Q: The target is a TetR/AcrR family transcriptional regulator C-terminal domain-containing protein from Streptomyces.

Target sequence: MLSVARALRRRLRDHPHLVALVHERGLTDRMFLPAQRVLAREAHAAGLRGERAAEFVRAVQFQVVGHVLVERNRERAPAQHPAQEELRDAVSAGDDPALARALARPVDTERLFTTAVGALVRALLAPREEHPGADGRPGSR

Starting binder: SLQALIRRVRKDYEEVYPKSSPGKKRKLKATGDAILAHDAAGDDAGTEDAIVAFLHVLFFDDIFN

This is the structural model for those sequences.
């Protein structure tokens, strides 16, 4: 599952100008139909069905695309990030100078992607427990 | 321009994936040529359809085979 997300990210990053073209022309949904099919197979193999499978497909797709778009934008403007400098200043005025210094450093985007998507996938695949009394219907077996 | 982008992508593809299947290479050529033909004709709907077809081959053909 994480390997599918990594493969999608790698393929999309191989052609960064095309990701921007797809977004600019409004072709994102049509472009990603084959990716949704692959993610649906992964969700089904993991035992998800119906709304949970749809949630998995959309959440993973959005996460992968979002990471690629942000990573590309940062690569386009590597020298100056006024929004980052403003955030660093605002965070330094708080009580966490270590956070401010960390936000000022370059992002390890591959590590961040692996960490974030791995956690997302585990959460999406985790068994969901019913809360007793939430709807008055205890789960049938 | 769209023509320059498509030409660059097809060239970069051969360098990045030198062991690509003959079928994928043929599909990339055919779909890329279709983009350029529709663009030259001013056929916006055909251009979008061809772009989608090209991207499906480029990004997803053999991605998990």
């Amino acid at each position: 599952m994480l390997s599918v997300a990594r493969a999608l990210r790698r393929r999309l990053r191989d052609h960064p100008h095309l990701v921007a073209l797809v977004h600019e022309r409004g072709l994102t949904d049509r472009m990603f139909l084959p990716a949704q099919r692959v993610l649906a197979r992964e969700a089904h193999a993991a035992g998800l069905r119906g709304e949970r499978a749809a949630e998995f497909v959309r959440a993973v797709q959005f996460q992968v695309v979002g990471h690629v778009l942000v990573e590309r934008n940062r690569e386009r403007a590597p020298a100056q990030h006024p929004a980052q400098e403003e955030l660093r200043d605002a965070v330094s005025a708080g009580d966490d100078p270590a956070l401010a210094r960390a936000l000022a450093r370059p992002v390890d985007t591959e590590r961040l992607f692996t960490t974030a998507v791995g956690a997302l996938v585990r959460a999406l695949l985790a068994p969901r427990e019913e809360h007793p009394g939430a709807d008055g219907r205890p789960g049938s077996r | 321009s769209l023509q320059a982008l498509i030409r660059r992508v097809r060239k970069d593809y051969e360098e990045v994936y030198p062991k690509s299947s003959p079928g994928k290479k043929r599909k990339l050529k055919a779909t890329g040529d279709a983009i350029l033909a529709h663009d030259a004709a001013g056929d916006d709907a055909g251009t979008e359809d061809a772009i989608v077809a090209f991207l499906h081959v480029l990004f997803f053909d053999d991605i998990f085979n």

A: Every structure and effect described here is a computational prediction, not a measurement.

Q: Binder Leu55, in helix 3, rests against target Leu18 and Met31. What happens to predicted affinity with Leu55Gln?

A: It falls. The mutant has no reliable pose, so its contacts are unknown, but a polar amide probably suits these greasy neighbors poorly. The starting design remains the running best.

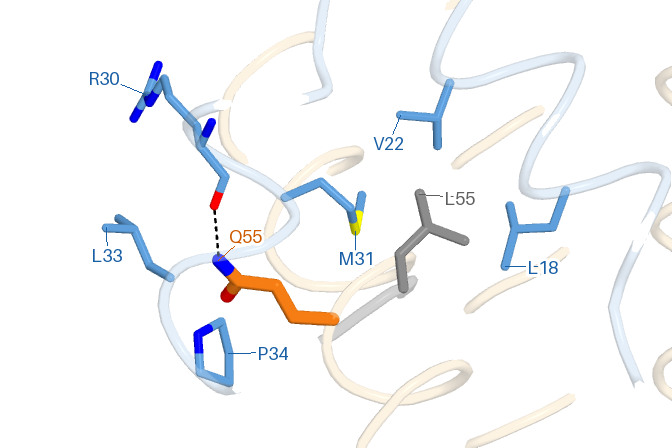
Leu55Gln near target Leu18, Val22, Arg30, Met31, Leu33 and Pro34, with the old side chain gray, the new one orange and target residues blue. Only one of the repeated predictions is pictured each time, with dashes for its possible hydrogen bonds; the text goes by what most predictions agree on, which may be fewer bonds.

Q: Asp49, in helix 3, forms a salt bridge with target Arg30. Does Asp49Leu make the binder less sticky?

A: Yes, it is predicted to be less sticky. Its placement is uncertain, but leucine cannot pair with arginine's charge, which likely explains the loss.

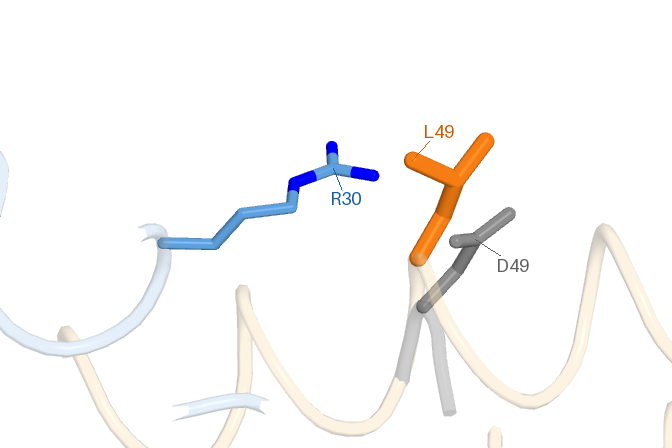
Asp49Leu beside target Arg30.

Q: Phe60, in helix 3, lies against target Leu8, Met31, Pro34 and Ala35. If Phe60Val were the only change, would binding remain the same?

A: No, it is expected to decrease. No dependable pose emerges, though valine is probably too short to cover this hydrophobic patch.

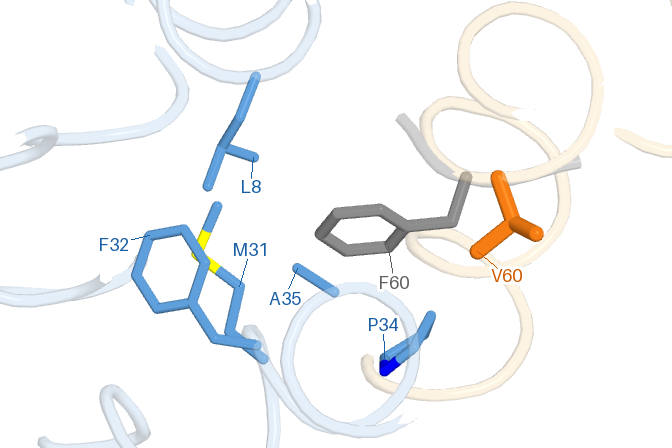
Phe60Val with target Leu8, Met31, Phe32, Pro34 and Ala35.

Q: His56, in helix 3, hydrogen-bonds to the backbone of target Arg30 and touches Met31 and Pro34. How would you classify His56Tyr?

A: Affinity-reducing, by prediction. The complex is poorly defined, but the longer tyrosine may be unable to reproduce histidine's hydrogen bond.

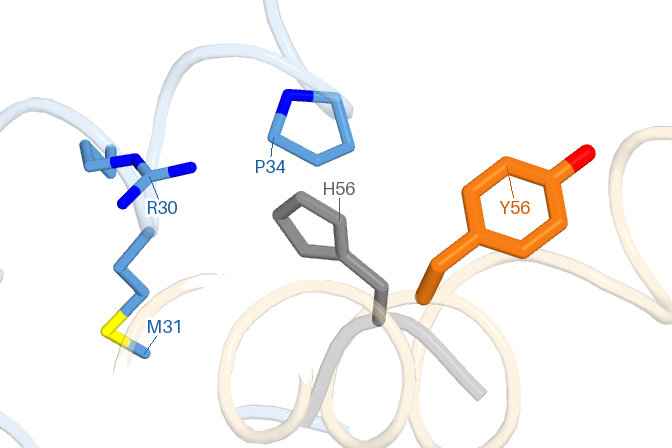
His56Tyr near target Arg30, Met31 and Pro34.

Q: Asp61, in the loop after helix 3, has no consistent target contact. Which direction does binding move with Asp61Trp?

A: Predicted binding stays about flat. The pose is uncertain, and nothing suggests that the big ring finds a partner. The mutation is not kept.

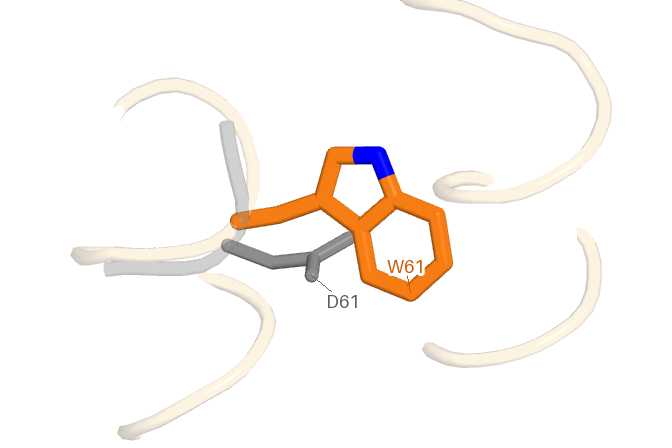
Asp61Trp, with no target residue close enough to draw.

Q: Val9, in helix 1, touches target Leu18, Phe60 covers the patch around target Met31, and Asp61 has no regular partner. What happens to affinity with Val9Tyr, Phe60Lys and Asp61Glu together?

A: Computed affinity falls, without a trustworthy pose. Putting lysine's charge on a hydrophobic patch is a plausible cause, but the three effects cannot be separated.

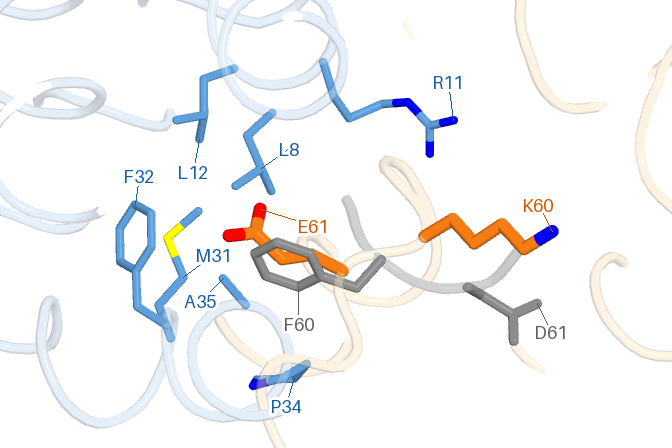
Phe60Lys and Asp61Glu, laid onto the earlier design's pose, with target Leu8, Arg11, Leu12, Met31, Phe32, Pro34 and Ala35.

Q: In helix 1, Leu5 contacts target Leu21 and Arg8 grazes target His17. Does combining Leu5Ile and Arg8Leu with Phe60Met, at that same patch, make the binder less sticky?

A: Yes, less sticky in the prediction, and its position is unresolved. Flexible methionine may replace the flat ring poorly, though either helix 1 mutation could be responsible.

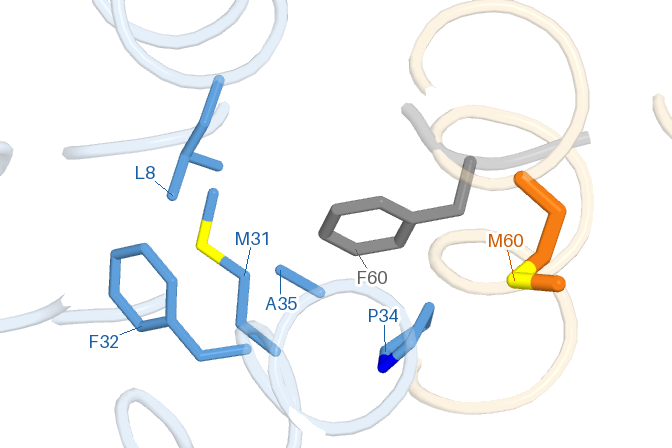
Phe60Met with target Leu8, Met31, Phe32, Pro34 and Ala35.

Q: Besides Arg8 by target His17, there is Lys24, in helix 2, near the like charge of target Arg11, and Ile51, in helix 3, against target Arg25 and Leu27. With Arg8Lys, Lys24Arg and Ile51Trp, would binding remain the same?

A: No, it is predicted to decrease, with no clear pose. Tryptophan may crowd its neighbors, and arginine at 24 preserves the possible repulsion, but no mutation can be singled out.

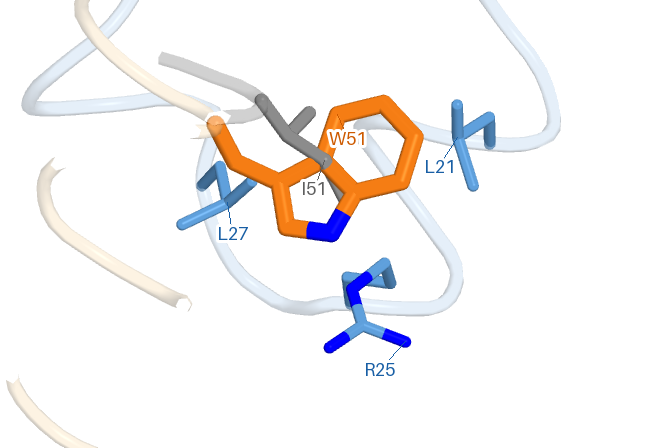
Ile51Trp near target Leu21, Arg25 and Leu27.

Q: Ile51 meets target Arg25 and Leu27, His56 bonds to the target backbone, and loop residue Ile63 touches target Ala7, Leu8 and Arg11. How would you classify Ile51Glu, His56Gln and Ile63Trp together?

A: As affinity-reducing in the model, which cannot place this mutant reliably. Lost hydrophobic contact, a disturbed hydrogen bond or excess bulk could each contribute.

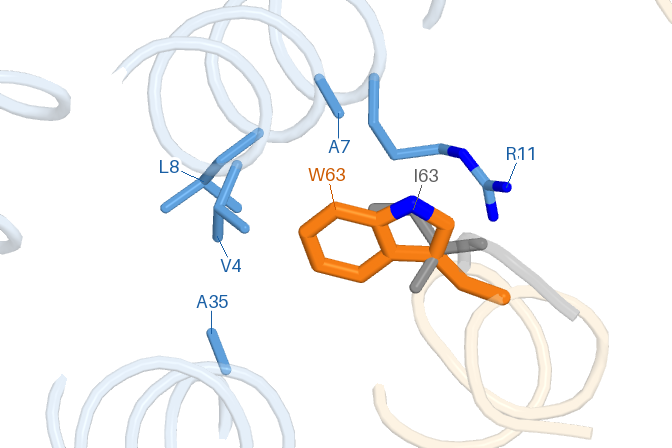
Ile63Trp with target Val4, Ala7, Leu8, Arg11 and Ala35.

Q: Val52, in helix 3, leans on target Leu27 and Arg30. Which direction does binding move with Val52Met?

A: Nowhere much, as computed. The pose is doubtful, but the site may tolerate a longer nonpolar chain without rewarding it. The starting design is still the running best.

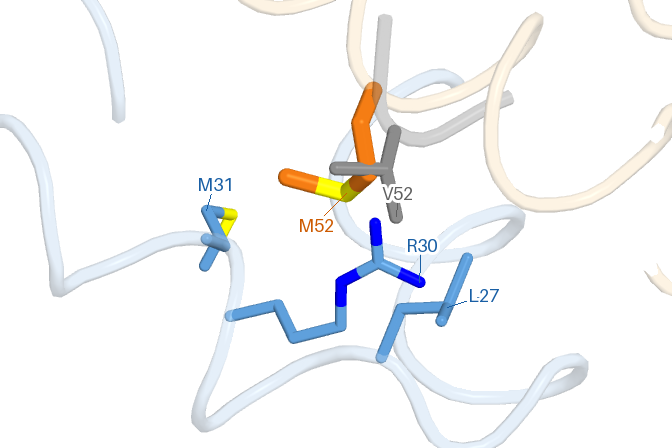
Val52Met near target Leu27, Arg30 and Met31.

Q: In helix 3, Glu48 skims target Arg25, Leu27 and Arg30. Leu58 touches target His15 and makes a backbone hydrogen bond to Arg11, while Phe59 contacts target Arg11, Leu12, His15, Leu18 and Met31. What happens to affinity with Glu48Asp, Leu58Phe and Phe59Leu?

A: Predicted affinity rises, and this mutant becomes the running best. Asp48 forms a salt bridge with target Arg25 and touches Leu27. Phe58 lies against target His15 and Leu18. Leu59 takes over the backbone bond to target Arg11 and contacts Arg11, His15 and Met31. Meanwhile, Phe60 loses target Ala35 and Ile63 loses target Ala7. The new charge pair and the relocated ring may both help, but neither is tested alone.

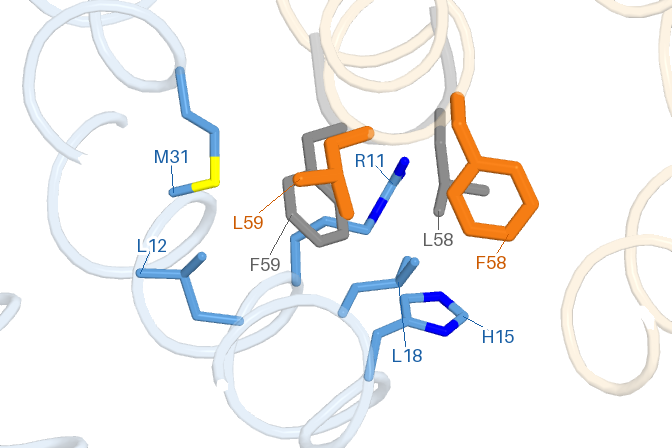
Phe59Leu and Leu58Phe with target Arg11, Leu12, His15, Leu18 and Met31.

Q: Val9 still touches target Leu18. Does Val9Ile make this binder less sticky?

A: No, it is predicted to be about equally sticky, and is not kept. Ile9 touches the same leucine. Ile63 regains target Ala7, but Arg8 loses a hydrogen bond to target His17 and Leu59 loses target His15, so the shifts may cancel.

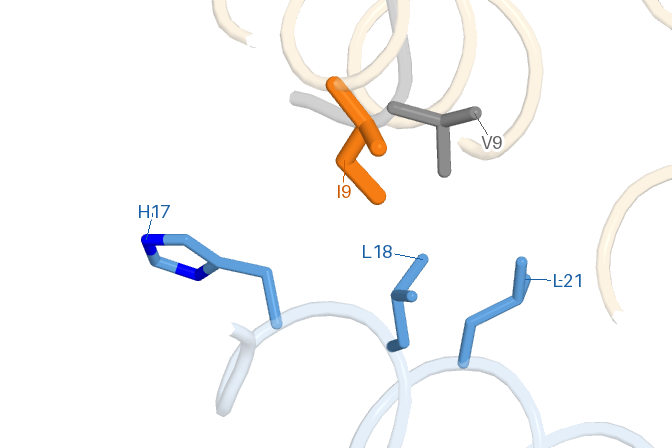
Val9Ile near target His17, Leu18 and Leu21.

Q: Asp44, in helix 3, only brushes target Arg25. If Asp44Thr were the only difference from the running best, would binding remain the same?

A: Yes, roughly the same by prediction, so Asp44 stays. Threonine is just as marginal, suggesting that this charge matters little. Elsewhere, Ile51 gains target Leu21, Ile63 gains target Ala7, Leu59 loses target His15, and the backbone bond to target Arg11 passes to Phe58.

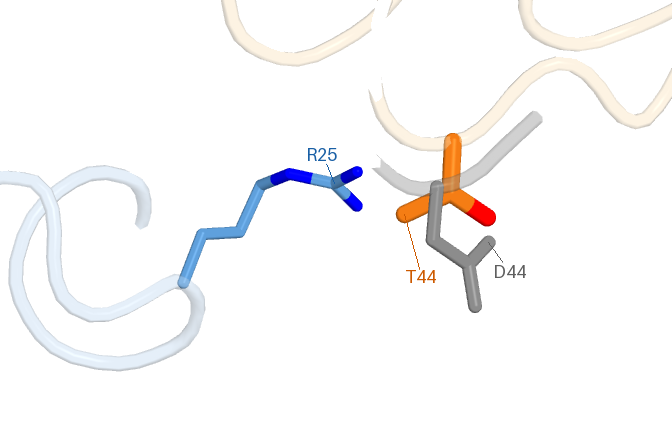
Asp44Thr beside target Arg25.

Q: Leu59 contacts target Arg11, His15 and Met31, and has that backbone bond. How would you classify Leu59Ala?

A: Affinity-reducing, according to the prediction, with no settled pose. Alanine probably leaves a gap that either leucine or phenylalanine can fill.

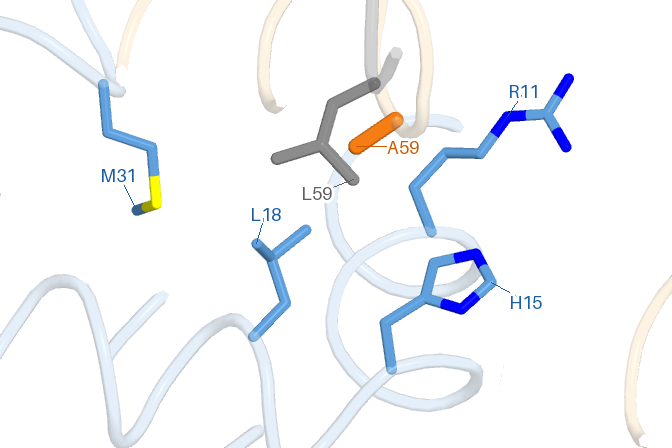
Leu59Ala with target Arg11, His15, Leu18 and Met31.

Q: In the running best, loop residue Ile63 rests on target Arg11. Which direction does binding move with Ile63Leu?

A: Upward in the prediction, making this the running best. Leu63 touches target Ala7 as well as Arg11, and Phe60 recovers target Ala35, although Phe64 loses target Pro34. Leucine branches farther from the backbone, which may fit this surface better. The Ala7 contact alone is unlikely to explain it, since neutral mutants also regain it.

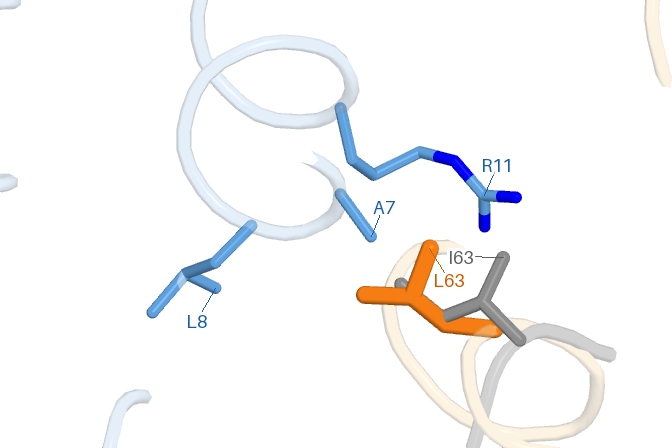
Ile63Leu with target Ala7, Leu8 and Arg11.

Q: Val16, in helix 1, makes glancing contact with target His15. What happens to affinity with Val16Ala?

A: Predicted affinity holds about steady. Alanine has no lasting target contact, so the original touch probably contributes little. Val16 is retained.

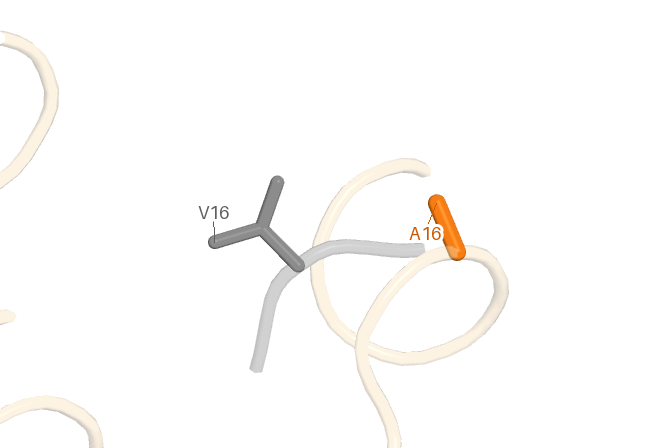
Val16Ala, with the old binder laid onto the new pose and no target residue close enough to draw.

Q: Val9 sits against target Leu18, now in a binder carrying Leu63. Does Val9Ile make this one less sticky?

A: No, it is predicted to become far stickier, and is the new running best. Ile9 itself hardly reaches target Leu18. However, Leu2 gains target Arg25 and Leu5 gains target Val22 and Arg25, while Ile51 leaves target Arg25 and Leu27. The extra methyl group may change how helix 1 sits. The same mutation is neutral alongside Ile63, so the benefit appears to depend on context, though the contacts do not show why.

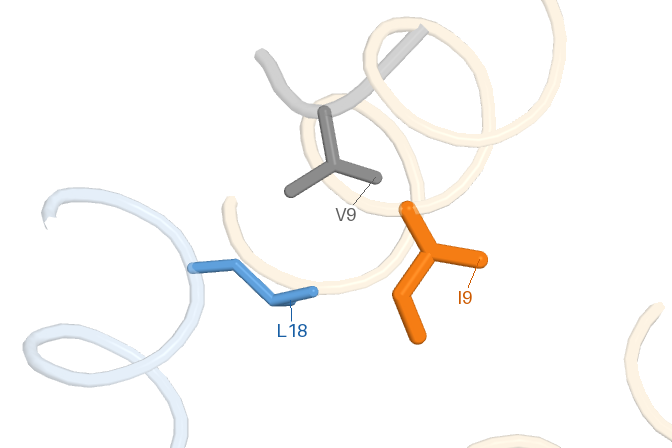
Val9Ile near target Leu18, with the old binder laid onto the new pose.

Q: Arg8 now lies along target His17, Leu18 and Leu21. If Arg8Gln were the only difference from the running best, would binding remain the same?

A: No, it is expected to decrease sharply, so Arg8 stays. Gln8 reaches only target His17. Leu5 loses target Val22 and Arg25, and Asp12 loses its hydrogen bond to target His15. Ile9 returns to target Leu18, and Ile51 to target Arg25 and Leu27. Arginine's long side chain probably supports the helix 1 arrangement, which largely reverts without it.

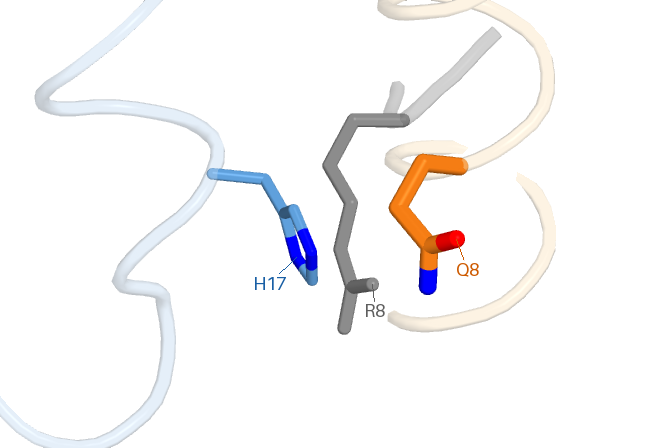
Arg8Gln near target His17, with the old binder laid onto the new pose.

Q: Which design is best overall?

A: The one carrying Val9Ile, Glu48Asp, Leu58Phe, Phe59Leu and Ile63Leu. It is predicted to bind far better than the start, with a confidently modelled interface.

Final binder: SLQALIRRIRKDYEEVYPKSSPGKKRKLKATGDAILAHDAAGDDAGTDDAIVAFLHVFLFDDLFN

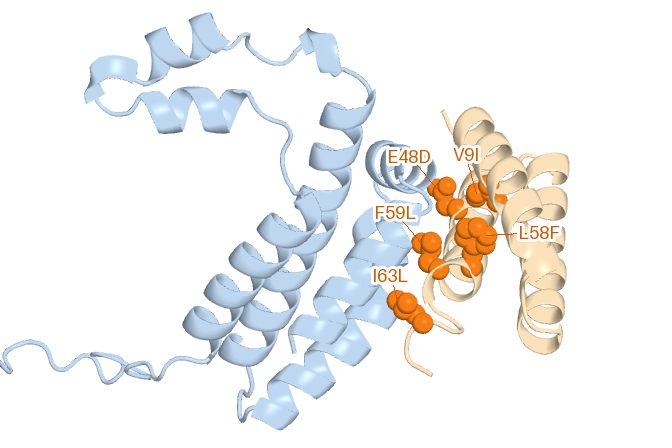
The whole final complex, with the target pale blue, the binder pale orange and side chains that differ from the start as orange spheres.

Q: What does this target want from a binder?

A: The predictions favor a hydrophobic core on helix 3: Leu55 against target Leu18, Val22 and Met31, a substantial side chain such as leucine at 59, and Phe60 over target Leu8, Met31, Pro34 and Ala35. Phe58 covers target His15 and Leu18, while Leu63 and Phe64 extend the nonpolar surface along the loop.

Around that core, they favor acidic side chains facing the target's arginines: Asp48 with Arg25, Asp49 with Arg30 and Asp62 with Arg11, though only Asp49 is tested alone. His56 supplies a hydrogen bond to the target backbone. On helix 1, they favor the long Arg8, and Ile9 when Leu63 is present, with Leu2 and Leu5 meeting the target around Arg25.

The changes to avoid, on these predictions, are a polar residue at 55, small side chains at 59 or 60, losing the charge at 49, tyrosine at 56 and glutamine at 8. The single substitutions tried at 16, 44, 52 and 61 make little predicted difference.